# Antibody mutations at a helical site on a DUF721 protein

A lone aspartate supplies the only negative charge in a mostly helical site on the target, a DUF721 domain-containing protein from Chlamydiota. Around it lie leucines, polar side chains, a lysine and an arginine. The binder is an antibody Fv.

Target: MGKPYSRTPRYYDGTGVTTHRINDLLPDVLSKIGEVYQQRSDLILTMWPSIIGPKLAAMTQAVSFSEGVLVVKVKNSTLYSLLSQNDKPRILSQLRQKFPHVEIKTISFRIG

Starting design: VH: QVQLVQSGAELKKPGSSVKVSCKASGYNFLSNVINWVKQAPGQGLEWIGRILPDLDLIHYNQDFKDKATLTVDKSTNTAYMELSSLRSEDTAVYYCARGKYYVAADWGQGTLVTVSS VL: DIQMTQSPSTLSASVGDRVTITCKASENVGDILSWYQQKPGKAPKLLIYGASKLHTGVPSRFSGSGSGTDFTLTISSLQPDDFATYYCGQDNNFPLTFGQGTKVEVK

A model of the two together, with the target as the first chain:
């Protein structure tokens, strides 16, 4: 999405300008790759309520996903215990099924 | 050491209600879910729902949402399931069970509820 | 709802036989699958959780395998105590659902 260098030559001789245009396009390609990755990470956070269900969604917040770790804040210590000790394998399984191309190592539940 | 002791058999008439108890001991009752499961005579197992006692957080099987009501009494470490508007197809053994992925996945002994005219 | 289908419905076997029971889920349940043993008049007893993990106190002749939709319970050498009905159950999706059962009986 960079815009600082979109250049179309007035004259084209077939050699020098073509090389320059290819170099001008590389930042846009790299930006697109970053957008796809960010969209996947944002989608994981956005899909958290549908994974966990409406009752638990109101009491939790998916706050980040980085290096395979999804961080989820939980409002209540008893709910923290339920999610951490009882439901975590199921939730992780559902996340991996919805995002099969993303490596999801674990979920880190935090009280807050 | 973990024990779930259920109330005794019940004989009920159609249209009445019944409340089955499940008294828990040997673990932290408030922070562990209790599941309820139905087994009709000669049939398999059907999940009714689960409750997390400390929060009264309940998940129902939709098939039982208008039939069963799950509650707890925190002071006695006892979970309850009430069945309303009893019909003959509600005749079954009803089990309470502590968490399936917890190492001590313990089941109560079951409570037979018979609905007959 | 995820349907759980067990095969066979009834299995006749002798003491010492290797017994295999299969369970098929209508949708992917990962490895969030358990196996239970139930004898007449008794509550179900957990054997295997997480598809392959042996519950405490369960004899090592019981084993589980599989993931996704296809799961197997194996009894390596059937003992007299093993004549019972076996259920698989998934806990990946609500509502929790069980297979219809497999009765293992004396040949």
């Amino acid at each position: 999405m960079g815009k600082p260098y979109s250049r179309t030559p007035r004259y084209y001789d077939g050699t020098g300008v073509t090389t320059h245009r290819i170099n001008d396009l590389l930042p846009d390609v790299l930006s697109k790759i970053g957008e796809v990755y960010q969209q996947r990470s944002d989608l994981i956070l956005t899909m958290w309520p549908s994974i966990i269900g409406p009752k638990l969604a109101a009491m939790t917040q998916a706050v980040s996903f980085s290096e395979g770790v999804l961080v989820v804040k939980v409002k209540n210590s008893t709910l923290y215990s339920l999610l951490s000790q009882n439901d975590k394998p199921r939730i992780l399984s559902q996340l991996r099924q919805k995002f099969p191309h993303v490596e999801i190592k674990t979920i880190s539940f935090r009280i807050g | 050491q973990v024990q779930l002791v259920q109330s005794g058999a019940e004989l009920k008439k159609p249209g009445s209600s019944v409340k089955v108890s499940c008294k828990a001991s040997g673990y932290n009752f408030l922070s562990n879910v209790i599941n309820w499961v139905k087994q009709a005579p000669g049939q398999g197992l059907e999940w009714i729902g689960r409750i997390l006692p400390d929060l009264d957080l309940i998940h129902y099987n939709q098939d039982f949402k208008d039939k069963a009501t799950l509650t707890v009494d925190k002071s006695t470490n006892t979970a309850y399931m009430e069945l309303s508007s009893l019909r003959s197809e509600d005749t079954a053994v009803y089990y309470c069970a502590r968490g399936k992925y917890y190492v001590a996945a313990d089941w109560g002994q079951g409570t037979l509820v018979t609905v007959s005219s | 709802d995820i349907q759980m289908t067990q095969s066979p419905s009834t299995l006749s076997a002798s003491v010492g036989d290797r017994v295999t029971i299969t369970c098929k889920a209508s949708e992917n349940v990962g490895d969030i699958l358990s196996w239970y043993q139930q004898k007449p008049g008794k509550a179900p007893k957990l054997l295997i959780y997480g598809a392959s993990k042996l519950h405490t106190g369960v004899p090592s002749r019981f084993s589980g395998s599989g993931s996704g939709t296809d799961f197997t319970l194996t009894i390596s050498s059937l003992q007299p105590d093993d004549f019972a009905t076996y259920y698989c159950g998934q806990d990946n999706n609500f509502p929790l659902t069980f297979g219809q059962g497999t009765k293992v009986e004396v040949k």

Every structure here is a computational prediction, and every outcome is calculated from its binding interface, not measured. Residues are numbered sequentially along each chain. Each candidate is built on and compared with the working design, the best one so far.

## 1. Heavy-chain Ile58Leu

Heavy-chain Ile58Leu leaves predicted affinity about the same and is not kept. Both residues at this CDR-H2 position hydrogen-bond to target Lys55 through the backbone, which probably explains why the side-chain swap matters little.

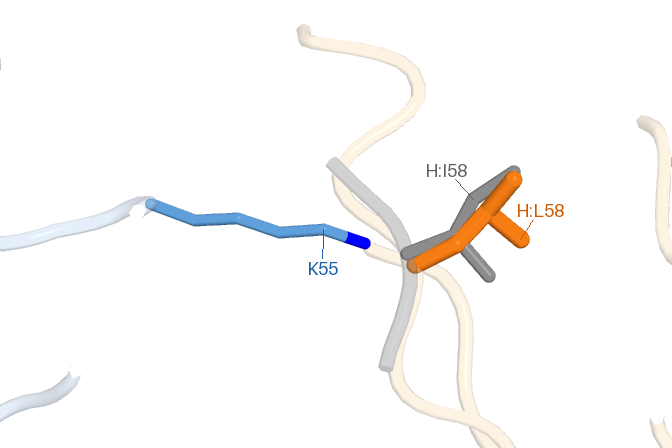
Heavy-chain Ile58Leu beside target Lys55, with the old side chain gray, the new one orange and the target blue. The close-ups each come from a single predicted structure, whose polar contacts are dashed; the text goes by what most predictions agree on, which may be fewer bonds.

## 2. Light-chain Asp91Tyr

The predicted effect of light-chain Asp91Tyr is neutral, so aspartate stays. Either residue in CDR-L3 only grazes target Arg90, and the ring finds no new packing. Elsewhere, heavy-chain Leu57 loses its contact with target Leu56 at no evident cost.

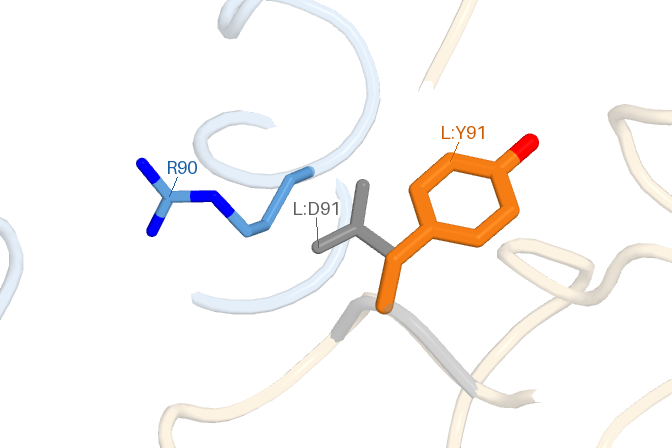
Light-chain Asp91Tyr near target Arg90.

## 3. Heavy-chain Leu57Phe/light-chain Asn93Lys

Predicted affinity falls sharply with heavy-chain Leu57Phe/light-chain Asn93Lys, and both are dropped. In the working design, Leu57 in CDR-H2 rests against target Lys55 and Leu56, while Asn93 in CDR-L3 brushes target Gln94. The candidate cannot be placed reliably. The ring may crowd the target loop, or the lysine may be repelled by target Arg90.

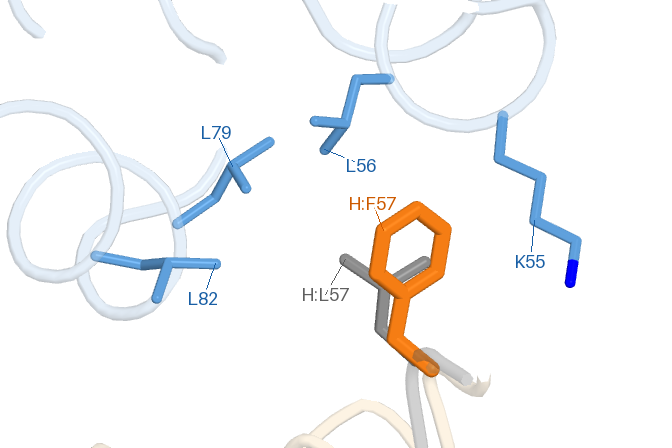
Heavy-chain Leu57Phe with target Lys55, Leu56, Leu79 and Leu82.

## 4. Heavy-chain Leu52Asp/light-chain Gly30Ser

Heavy-chain Leu52Asp/light-chain Gly30Ser has a negative predicted effect and is discarded. Leu52 in CDR-H2 lies against target Thr78 and Leu82, whereas Gly30 in CDR-L1 scarcely reaches target Ser93 and Gln97. The new contacts are uncertain. Burying a charge against leucine is plausibly costly, though the serine may contribute too.

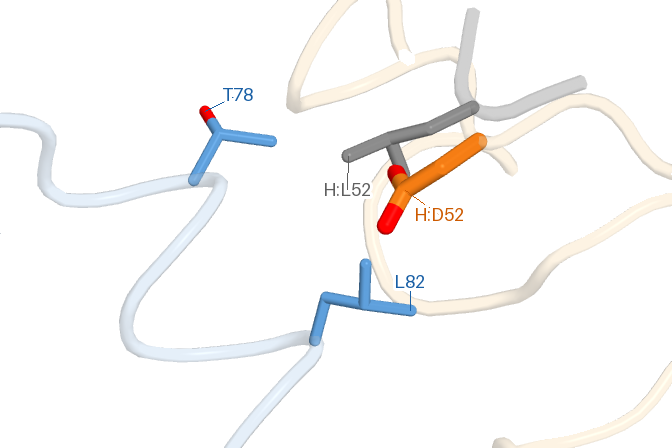
Heavy-chain Leu52Asp overlaid on the working design's pose, with target Thr78 and Leu82.

## 5. Heavy-chain Arg50Asn

With heavy-chain Arg50Asn, the modelled interface deteriorates severely, so arginine stays. This CDR-H2 residue forms a salt bridge with target Asp87, despite sitting near the like charge of target Arg90. Short, neutral asparagine yields no dependable binding pose, suggesting that the bridge is worth much more than the repulsion costs.

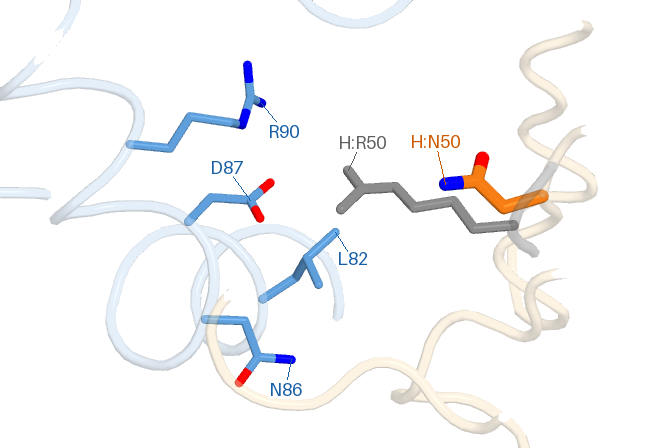
Heavy-chain Arg50Asn with target Leu82, Asn86, Asp87 and Arg90.

## 6. Heavy-chain Ile34Met

Predicted affinity holds steady with heavy-chain Ile34Met, which is not adopted. Neither hydrophobic side chain at this CDR-H1 position makes a consistent contact with the target.

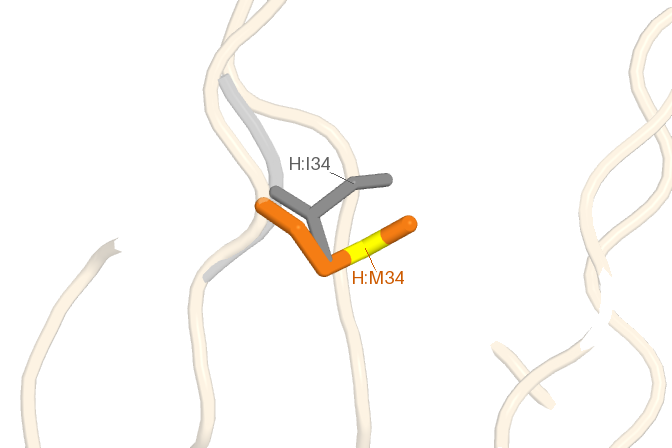
Heavy-chain Ile34Met, with no target residue close enough to draw.

## 7. Heavy-chain Leu30Phe/Leu57Gly

The predicted effect of heavy-chain Leu30Phe/Leu57Gly is strongly negative, and both leucines remain. Leu30 in CDR-H1 only skims target Thr78, while Leu57 packs against target Lys55 and Leu56. No trustworthy pose emerges. Glycine removes that packing side chain and may loosen CDR-H2, but its effect cannot be separated from the phenylalanine's.

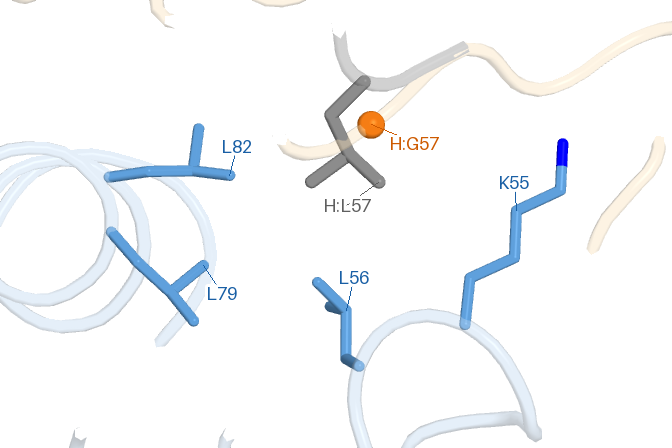
Heavy-chain Leu57Gly overlaid on the working design's pose, with target Lys55, Leu56, Leu79 and Leu82.

## 8. Heavy-chain Asp54Tyr/light-chain Phe94Leu

Predicted affinity falls with heavy-chain Asp54Tyr/light-chain Phe94Leu, and the pair is set aside. Asp54 in CDR-H2 hydrogen-bonds to and nestles against target Thr78, and Phe94 in CDR-L3 lies against target Arg90. The candidate's placement is unclear. Tyrosine may be too long to keep the hydrogen bond, and leucine lacks the aromatic face that suits arginine.

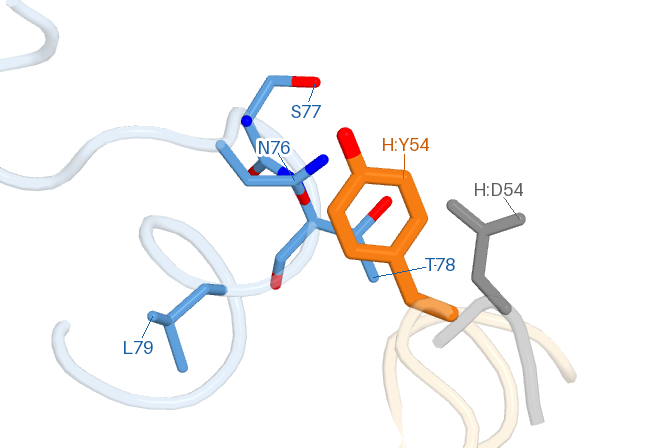
Heavy-chain Asp54Tyr overlaid on the working design's pose, with target Asn76, Ser77, Thr78 and Leu79.

## 9. Light-chain Ile32Val

Predicted affinity rises with light-chain Ile32Val, and this candidate becomes the working design. Isoleucine in CDR-L1 packs against target Pro89, Arg90 and Ser93, whereas valine keeps only Arg90. These contacts do not explain the gain, though a smaller side chain may sit more comfortably against the helix.

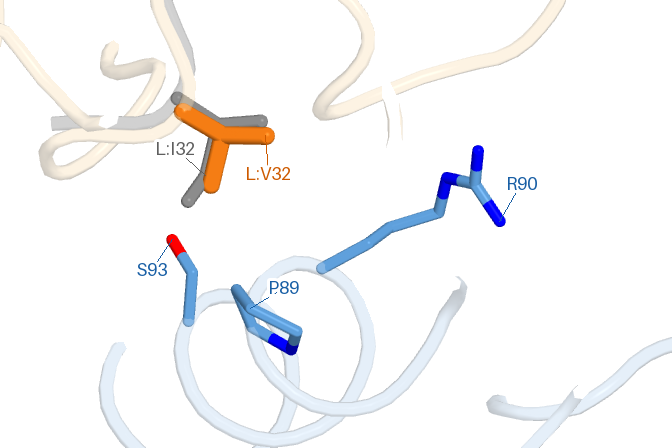
Light-chain Ile32Val with target Pro89, Arg90 and Ser93.

## 10. Heavy-chain Arg50Ser/Ile58Tyr

Heavy-chain Arg50Ser/Ile58Tyr has a large negative predicted effect and is rejected. Arg50 bridges to target Asp87 and the Ile58 backbone bonds to target Lys55, but the candidate has no convincing pose. Losing the salt bridge is the likely cause, given candidate 5, although tyrosine could add to the damage.

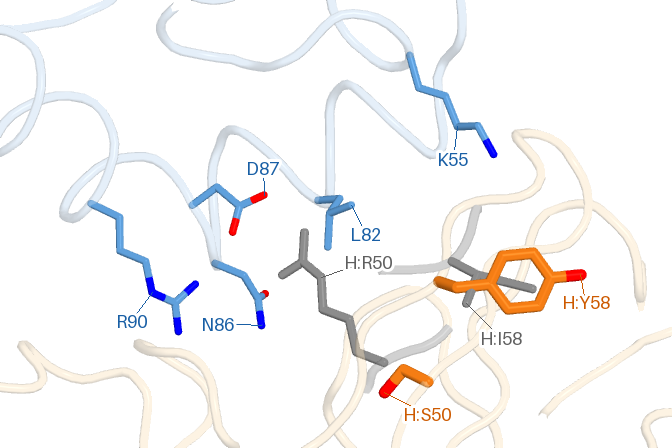
Heavy-chain Arg50Ser/Ile58Tyr with target Lys55, Leu82, Asn86, Asp87 and Arg90.

## 11. Light-chain Val32Tyr/Phe94Val

Under light-chain Val32Tyr/Phe94Val, the modelled interface deteriorates greatly, and neither mutation is kept. Both original residues press against target Arg90, while their replacements cannot be positioned with confidence. Adding bulk at one position and removing a ring at the other may spoil the fit around that arginine.

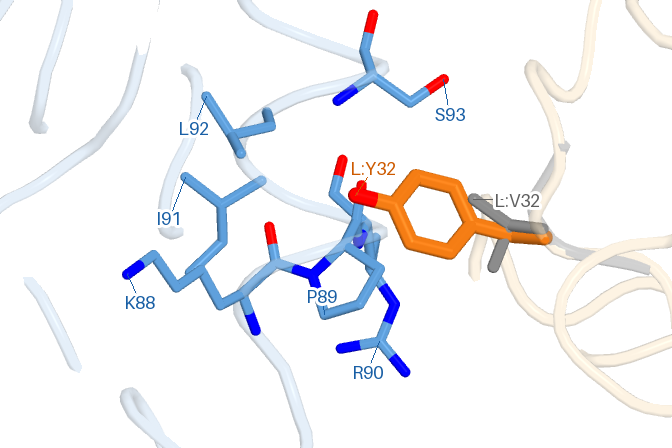
Light-chain Val32Tyr overlaid on the working design's pose, with target Lys88 through Ser93.

## 12. Light-chain Asn92Tyr

Light-chain Asn92Tyr makes predicted affinity fall steeply, so asparagine stays. In CDR-L3 it hydrogen-bonds to target Ser93 and makes a backbone hydrogen bond to target Gln94. Tyrosine leaves the pose unresolved, probably because its large ring cannot reproduce a compact amide's geometry against the helix.

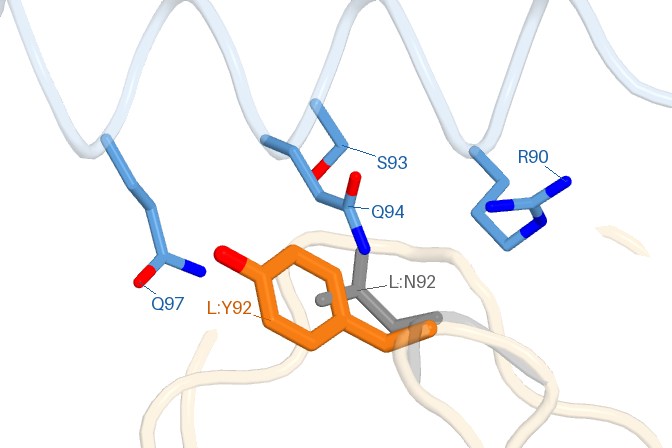
Light-chain Asn92Tyr with target Arg90, Ser93, Gln94 and Gln97.

## 13. Heavy-chain Ser31Thr/Tyr102Gly

The modelled interface improves with heavy-chain Ser31Thr/Tyr102Gly, and both mutations enter the working design. In CDR-H1, threonine, one methyl group larger, turns a glancing contact with target Thr78 into packing. In CDR-H3, glycine gives up tyrosine's packing against target Pro89, keeps the backbone-to-backbone hydrogen bond with target Asn86 and adds another backbone bond to that residue. Light-chain Val32 now reaches target Pro89. Glycine's flexibility may help the loop settle, but neither mutation is tested alone.

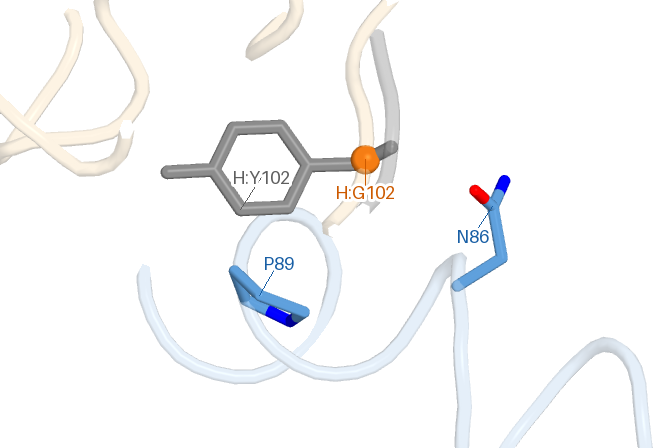
Heavy-chain Tyr102Gly with target Asn86 and Pro89.

## 14. Light-chain Asn93Glu

Light-chain Asn93Glu leaves the modelled interface about as good as before, and the working design stands. Like asparagine, glutamate only brushes target Arg90 and Gln94, forming no salt bridge. Neighbouring light-chain Asn92 gains a hydrogen bond to target Gln97 without evident benefit.

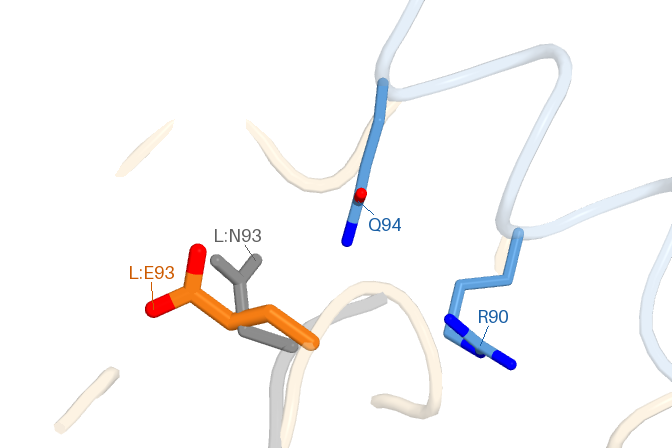
Light-chain Asn93Glu near target Arg90 and Gln94.

## 15. Light-chain Asp91Gly/Asn93Glu

For light-chain Asp91Gly/Asn93Glu the predicted effect is positive, and both are carried forward. As before, both positions graze target Arg90, and position 93 also target Gln94. Elsewhere, heavy-chain Val33 gains packing against target Leu82, light-chain Asn92 bonds to target Gln97, and light-chain Val32 loses its packing against target Arg90.

Because Asn93Glu alone is neutral, the gain points to glycine, by itself or together with glutamate. Asp91Tyr also removes the charge, without benefit in the starting design, so extra room or flexibility is the likelier reason.

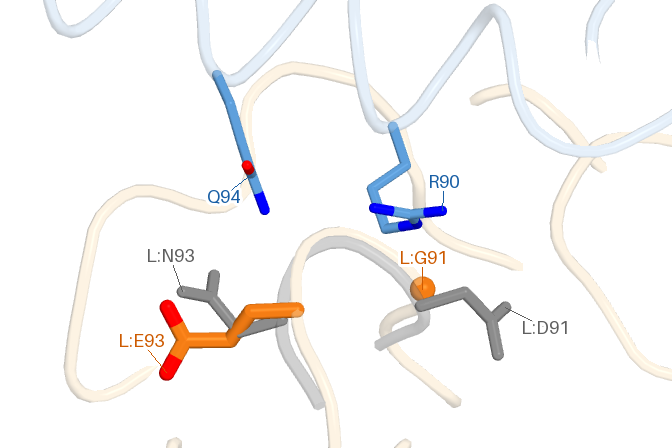
Light-chain Asp91Gly/Asn93Glu with target Arg90 and Gln94.

## 16. Heavy-chain Ala104Leu/light-chain Leu96Tyr

Predicted affinity is essentially unchanged by heavy-chain Ala104Leu/light-chain Leu96Tyr, so neither is retained. Position 104 in CDR-H3 has no stable target contact either way, and position 96 in CDR-L3 goes from none to skimming target Asn86. A new backbone-to-backbone hydrogen bond between heavy-chain Tyr101 and target Gln85 brings no net gain.

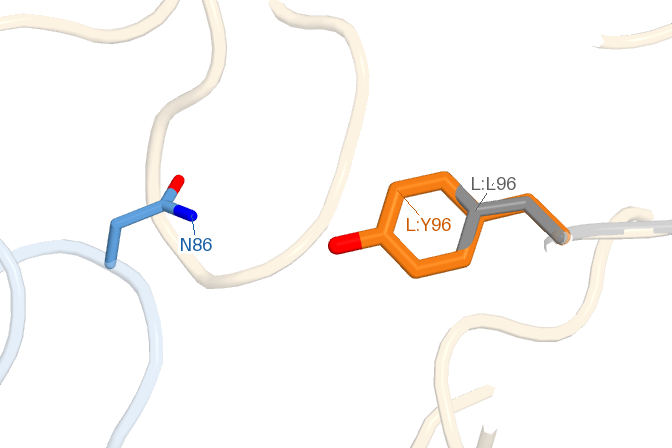
Light-chain Leu96Tyr near target Asn86.

## 17. Heavy-chain Asp56Glu/Val103Ser

Heavy-chain Asp56Glu/Val103Ser has a neutral predicted effect and is left out. Neither acid in CDR-H2 engages the target consistently, and serine in CDR-H3, like valine, hardly reaches target Asn86. Heavy-chain Tyr101 gains backbone hydrogen bonds with target Gln85 and Asn86, so added bonds need not raise predicted affinity.

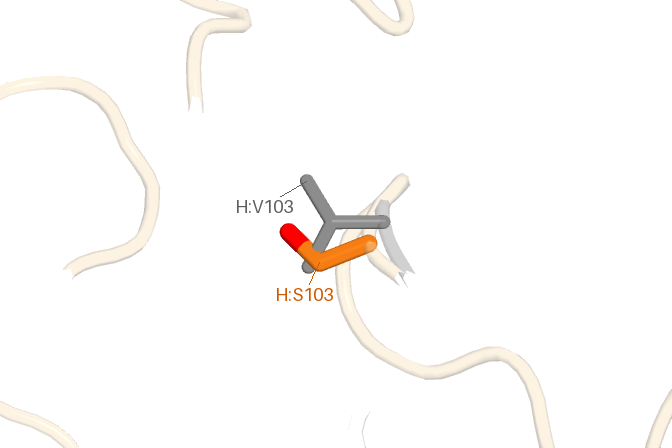
Heavy-chain Val103Ser, with no target residue close enough to draw.

## The best design and what the target wants

Candidate 15 is the best overall, with predicted affinity far above the start and a confidently modelled interface. It carries heavy-chain Ser31Thr/Tyr102Gly and light-chain Ile32Val/Asp91Gly/Asn93Glu.

Final design: VH: QVQLVQSGAELKKPGSSVKVSCKASGYNFLTNVINWVKQAPGQGLEWIGRILPDLDLIHYNQDFKDKATLTVDKSTNTAYMELSSLRSEDTAVYYCARGKYGVAADWGQGTLVTVSS VL: DIQMTQSPSTLSASVGDRVTITCKASENVGDVLSWYQQKPGKAPKLLIYGASKLHTGVPSRFSGSGSGTDFTLTISSLQPDDFATYYCGQGNEFPLTFGQGTKVEVK

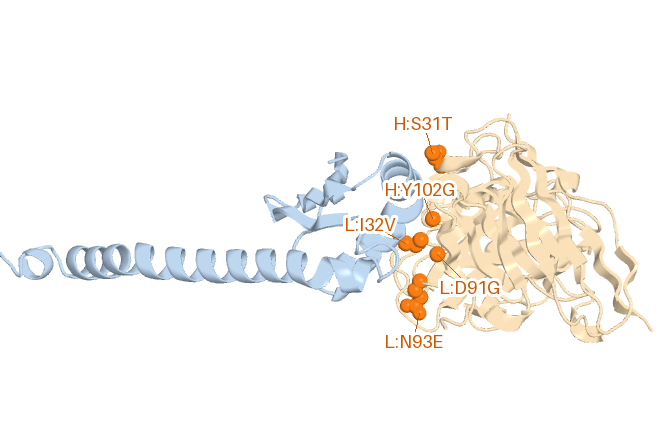
The final complex, with the target pale blue, the binder pale orange and side chains that differ from the start as orange spheres.

The predictions most clearly favor a long, positive arginine at heavy-chain 50, facing target Asp87, and a compact, hydrogen-bonding asparagine at light-chain 92, facing target Ser93, Gln94 and Gln97. They also favor small residues at light-chain 32 and 91: valine against target Pro89, and glycine, tested only alongside light-chain Glu93.

Paired mutations give less certain support to the rest. On the heavy chain, the predictions favor aliphatic Leu52 against target Thr78 and Leu82, Leu57 against target Lys55 and Leu56, short polar Thr31 and Asp54 at target Thr78, and flexible Gly102 offering its backbone to target Asn86. On the light chain, they favor aromatic Phe94 against target Arg90.

The changes to avoid, by these predictions, are removing the salt bridge and putting a bulky ring at light-chain 92. Probably also unfavorable are a charge at heavy-chain 52, a ring or glycine at heavy-chain 57, tyrosine at heavy-chain 54 or light-chain 32, and loss of the ring at light-chain 94.